Researcher: An aspartate sits amid prolines and other nonpolar side chains at this site on a glyoxalase from an Anaerolineae bacterium.

The target is: MFISGVHHIQLTAPPGCEPDARAFYIGLLGLDEIPKPRSLQDRGGVWFRTGNCDLHISPRENDTPPGTNWHVALRVKNAEALRRKLQEAGARIDPAPEIPGWKRFFGYDPFGNKLEFLEIA

The starting nanobody, numbered sequentially rather than by an antibody scheme, is: QVQLQESGGGLVQAGGSLKLSCTASGLSISSYTMGWFRQIARKKREFVASISRYVGYENYLDSVKGRFIISRDDAKNTLYLQMNSLKPEDTAVYYCAATKFALFLKNAELYEYWGQGTQVTVSS

Modeller: That aspartate is target D20, on a helix facing the binder's CDR2 and CDR3 loops. Every structure and outcome here is computed, not measured.

Researcher: The first binder mutant is R53->F + A102->G. R53 grazes target D20 and P110; A102 rests on both, its backbone hydrogen-bonding to D20. How does it rank against the start?

Modeller: Far below in predicted binding, with no reliable pose. Lost positive charge near D20 or a floppier CDR3 could be responsible.

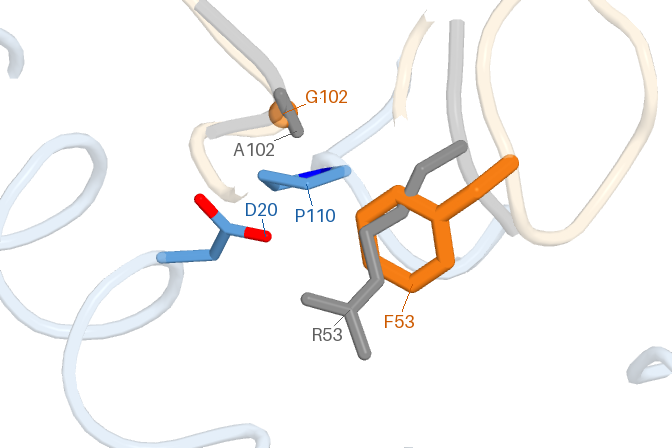
R53->F + A102->G beside target D20 and P110, with old side chains gray, new ones orange and target residues blue. Dashes in these pictures mark polar contacts in a single prediction; a bond that most other predictions lack is treated as absent in the text.

Researcher: What does Y54->V + N59->K do to the complex? Y54 lies against target P14, P110, F111 and D20, hydrogen-bonding to the last; N59 bonds to target G90's backbone.

Modeller: It greatly weakens the modelled complex, leaving its arrangement uncertain. Valine probably cannot replace the ring and hydroxyl, though lysine may also hurt.

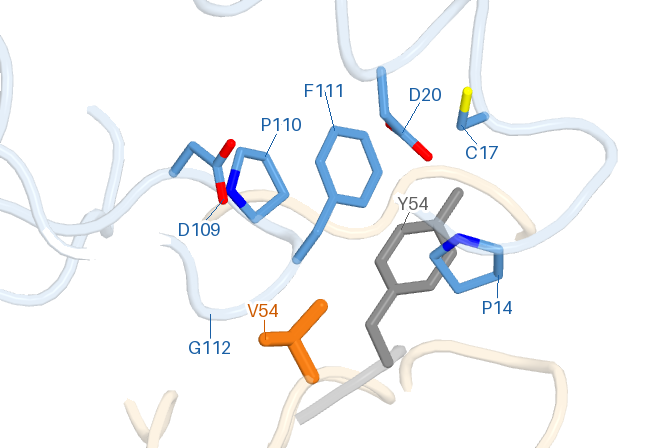
Y54->V, overlaid on the earlier pose, near target P14, D20 and F111.

Researcher: How does Y54->W + Y57->S look? Besides changing Y54, it replaces a tyrosine touching target R92, Y108 and P110 and bonding to D109's backbone.

Modeller: Very poor for predicted binding. Tryptophan keeps the D20 hydrogen bond and most packing, while S57 has no lasting contact, so Y57's loss is the likelier cause.

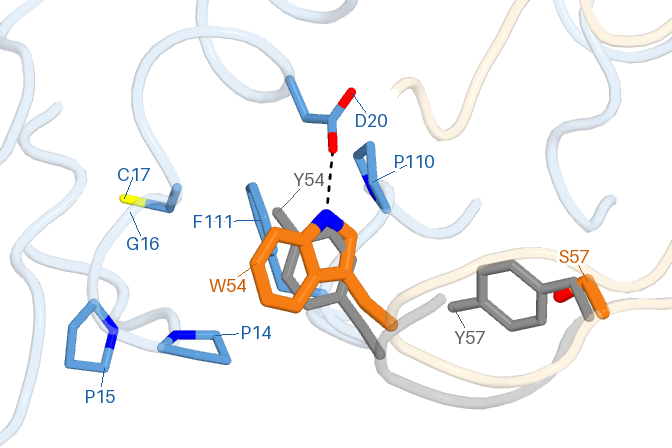
Y54->W + Y57->S with target P14, D20, P110 and F111.

Researcher: Gain, loss or no change from Y54->L + L103->R? Y54 bonds to target D20, and L103 nestles among target A23, F24, L28 and P110.

Modeller: A large predicted loss, without a dependable pose. That greasy patch probably resists arginine's charge, and leucine cannot make tyrosine's hydrogen bond.

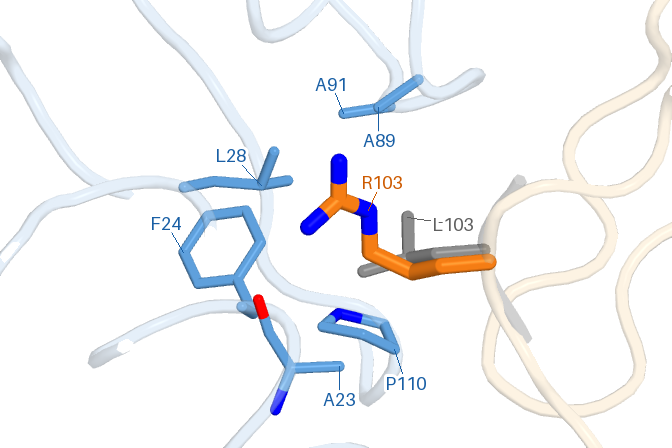
L103->R, overlaid on the earlier pose, among target A23, F24 and L28.

Researcher: Does binding survive Y54->D + V55->T intact? Both original residues touch target F111, and V55 also meets G112.

Modeller: No, it is predicted to weaken sharply, and no clear placement emerges. An aspartate beside target D20 plausibly causes repulsion.

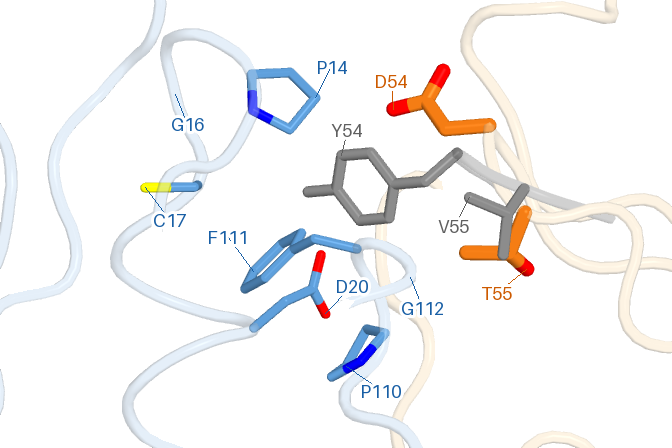
Y54->D + V55->T, overlaid on the earlier pose, near target D20, F111 and G112.

Researcher: Where does R53->N + L103->S rank? R53 skims target D20, while L103 occupies the nonpolar patch.

Modeller: Far below the incumbent in the predictions, with no settled pose. Serine is probably too small and polar for the patch, though losing arginine may contribute.

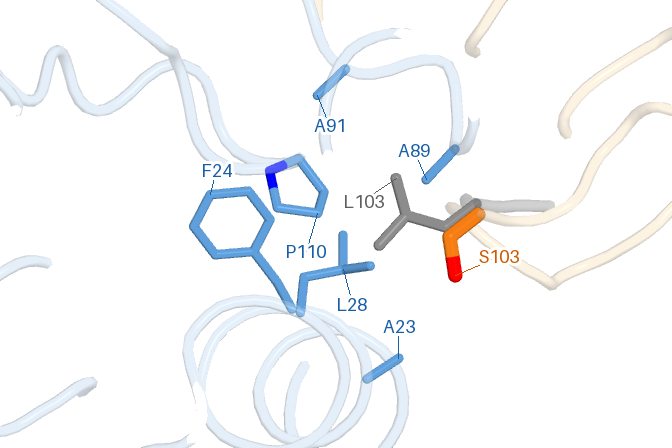
L103->S, overlaid on the earlier pose, among target A23, F24 and L28.

Researcher: What does Y54->V + V55->E do, replacing both residues that lean on target F111?

Modeller: It severely weakens predicted binding, and the geometry is unresolved. Removing the ring and putting a charge beside nonpolar surface could each be costly.

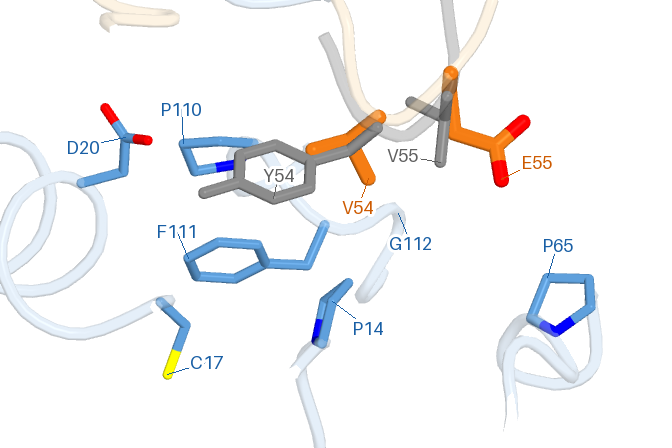
Y54->V + V55->E, overlaid on the earlier pose, near target P14, F111 and G112.

Researcher: How does F101->R + L103->A look? F101 only brushes target D20; L103 covers target F24 and L28.

Modeller: Poor; computed binding deteriorates. R101 forms a salt bridge with D20, but A103 hardly reaches the target. Binder Y57 and F104 lose hydrogen bonds while K106 gains one. The gains apparently cannot offset the losses.

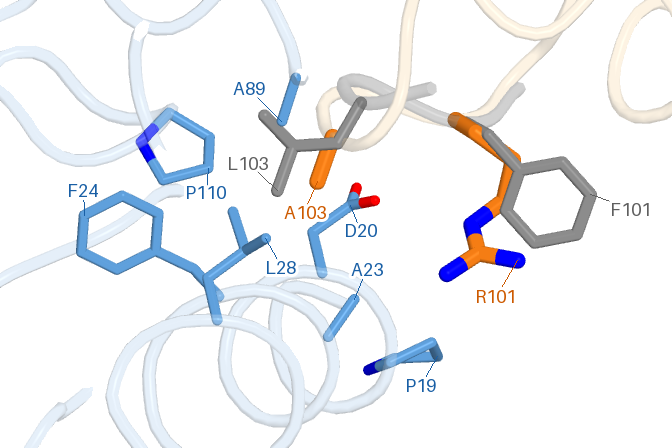
F101->R + L103->A with target D20, A23, F24 and L28.

Researcher: Gain or loss from S52->N + V55->T? S52 has no stable contact; V55 touches target F111 and G112.

Modeller: A predicted gain, making this the incumbent. N52 hydrogen-bonds to target P110's backbone, and T55 still touches F111. Binder Y57 loses its bond to target D109, and both it and A102 stop packing against P110. Asparagine's longer reach may explain the gain, but neither mutation is tested alone.

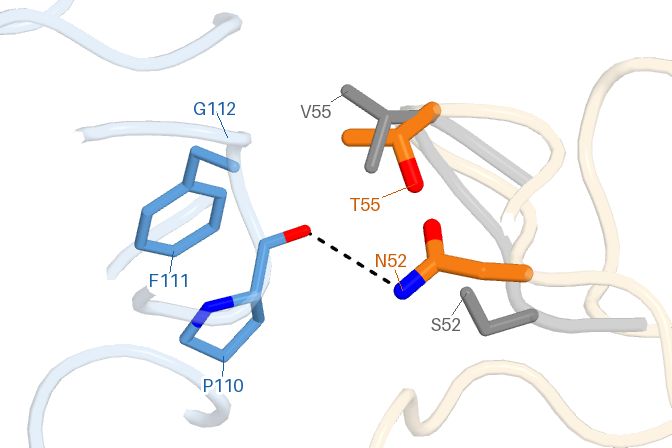
S52->N + V55->T beside target P110, F111 and G112.

Researcher: With those carried forward, does binding survive Y54->F + L103->S? Y54 bonds to target D20, and L103 fills the nonpolar patch.

Modeller: No, it weakens in the model. F54 keeps most packing but lacks the bonding hydroxyl, and S103 only skims the patch. A new backbone bond between binder L105 and target A89 seems insufficient compensation.

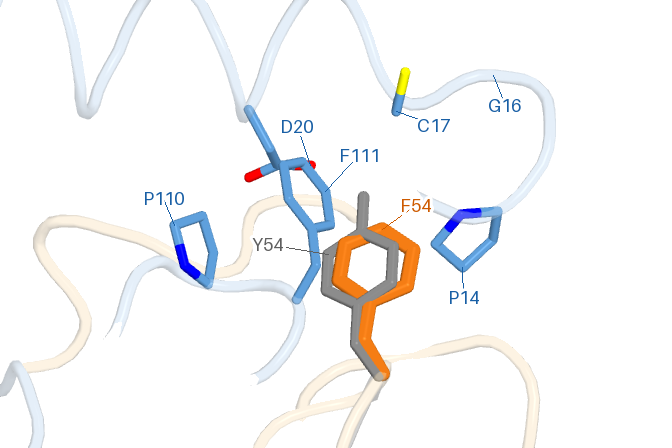
Y54->F among target P14, D20, P110 and F111.

Researcher: How does Y54->R + F104->I rank? Y54 covers target P14 and F111; F104 touches target L28 and A89, bonding backbone to backbone with A89.

Modeller: Far below the incumbent for predicted binding, with no trustworthy pose. Removing two aromatic rings probably strips packing from both loops.

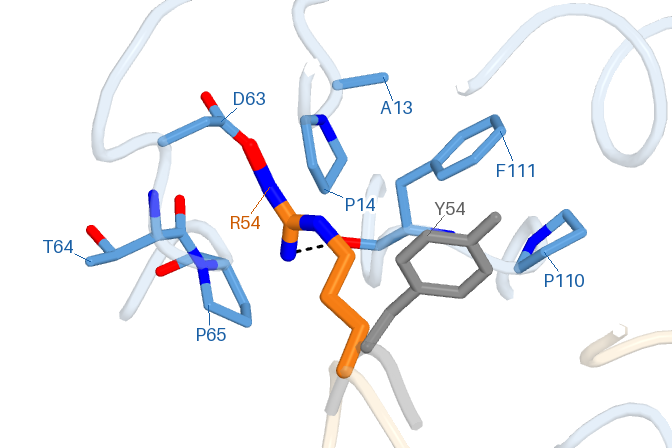
Y54->R near target P14, D63 and F111.

Researcher: What does Y54->A + F101->L do? Y54 bonds to target D20, while F101 grazes target P19 and D20.

Modeller: It weakens the computed complex greatly, leaving no convincing placement. Y54 has much more contact to lose, so its truncation is the likelier cause.

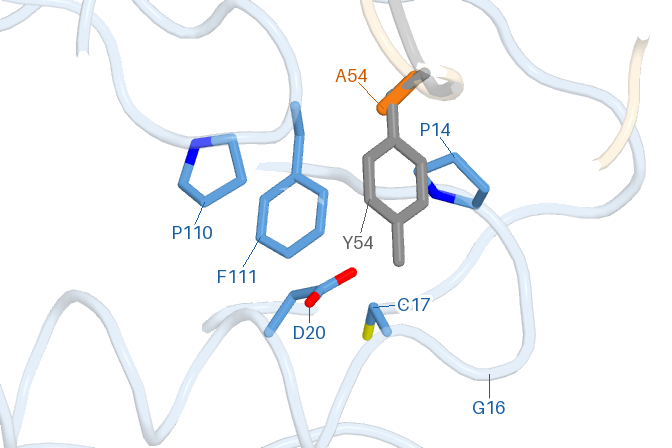
Y54->A among target P14, D20 and F111.

Researcher: How does N52->I + N59->A look? These asparagines bond to the target backbone at P110 and G90, respectively.

Modeller: Very poor for expected binding. I52 merely brushes P110, and A59 makes no lasting contact. Neither side chain can hydrogen-bond, which probably explains the drop.

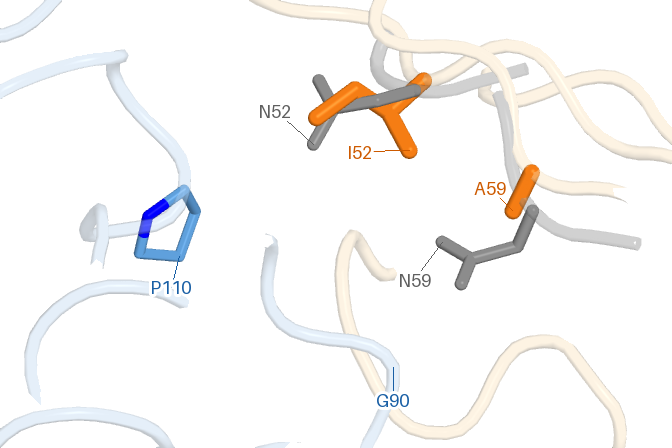
N52->I + N59->A beside target G90 and P110.

Researcher: Gain, loss or no change from F101->L + L103->D? F101 lightly touches target P19 and D20; L103 sits in the nonpolar patch.

Modeller: A large predicted loss. L101 still grazes D20. D103 touches target P110 but sits near D20, suggesting repulsion. Binder N52 also loses its hydrogen bond, and Y54 some packing.

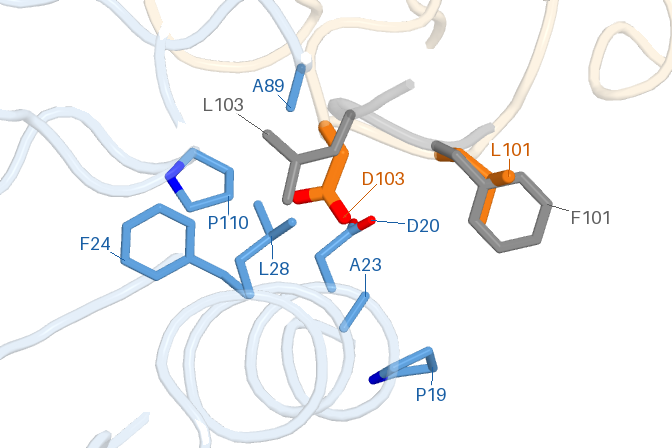
F101->L + L103->D with target D20, F24 and P110.

Researcher: Does binding survive N52->S + Y57->D? N52 bonds to target P110, and Y57 now rests only on target R92.

Modeller: No, predicted binding falls steeply. Both replacements scarcely reach those partners. Aspartate might suit arginine electrostatically, but both new side chains seem too short.

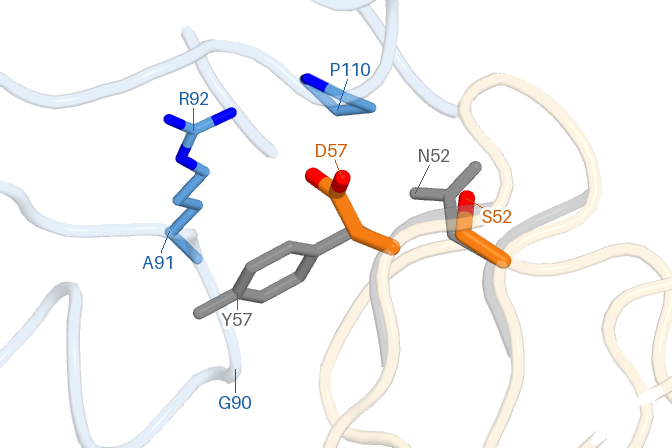
N52->S + Y57->D near target R92 and P110.

Researcher: Where does Y54->F + A102->V rank? Both original residues hydrogen-bond to target D20, A102 through its backbone.

Modeller: Below the incumbent in predicted binding. Both replacements press against target D20 and P110 without those bonds. Binder R53 gains a salt bridge to D20, while L103 leaves P110. The hydrogen bonds appear worth more than what replaces them.

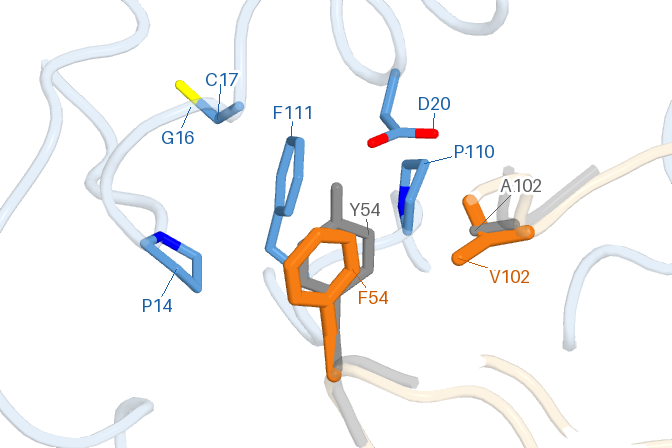
Y54->F + A102->V with target P14, D20 and P110.

Researcher: What does L105->P + K106->F do to the complex? Neither original residue touches the target consistently.

Modeller: It strengthens the modelled complex and is kept. Both new rings settle against target G90, and binder A102 regains contact with target P110. Glycine leaves its backbone accessible to such packing, and proline may steady CDR3, but their shares cannot be separated.

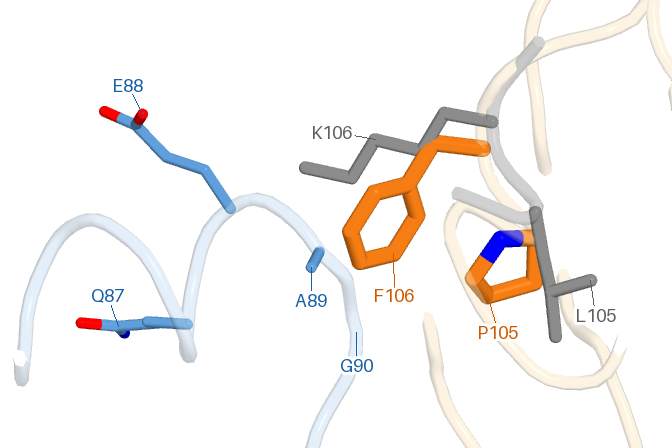
L105->P + K106->F beside target Q87, E88, A89 and G90.

Researcher: Which design is best overall?

Modeller: The one carrying S52->N + V55->T + L105->P + K106->F, which ranks far above the start and has a confidently predicted interface.

Its sequence is: QVQLQESGGGLVQAGGSLKLSCTASGLSISSYTMGWFRQIARKKREFVASINRYTGYENYLDSVKGRFIISRDDAKNTLYLQMNSLKPEDTAVYYCAATKFALFPFNAELYEYWGQGTQVTVSS

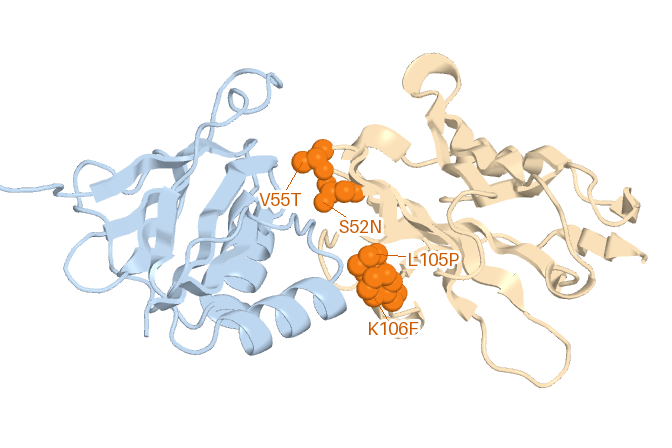
The whole final complex, with the target pale blue, the binder pale orange and side chains differing from the start as orange spheres.

Researcher: What does this target want from a binder?

Modeller: The predictions favor hydrogen bonds to target D20, surrounded by nonpolar packing. On the binder, that means tyrosine at 54 for its ring and hydroxyl, alanine at 102 with its backbone bond, leucine at 103 in the hydrophobic patch, and aromatic rings at 57 and 104. They also favor engaging exposed target backbone through asparagines at 52 and 59, with proline and phenylalanine at 105 and 106. Threonine is accommodated at 55.

They disfavor replacing Y54, shortening Y57, shrinking or charging position 103, and placing acids near target D20. Because the mutations all come in pairs, each single-position preference remains an inference.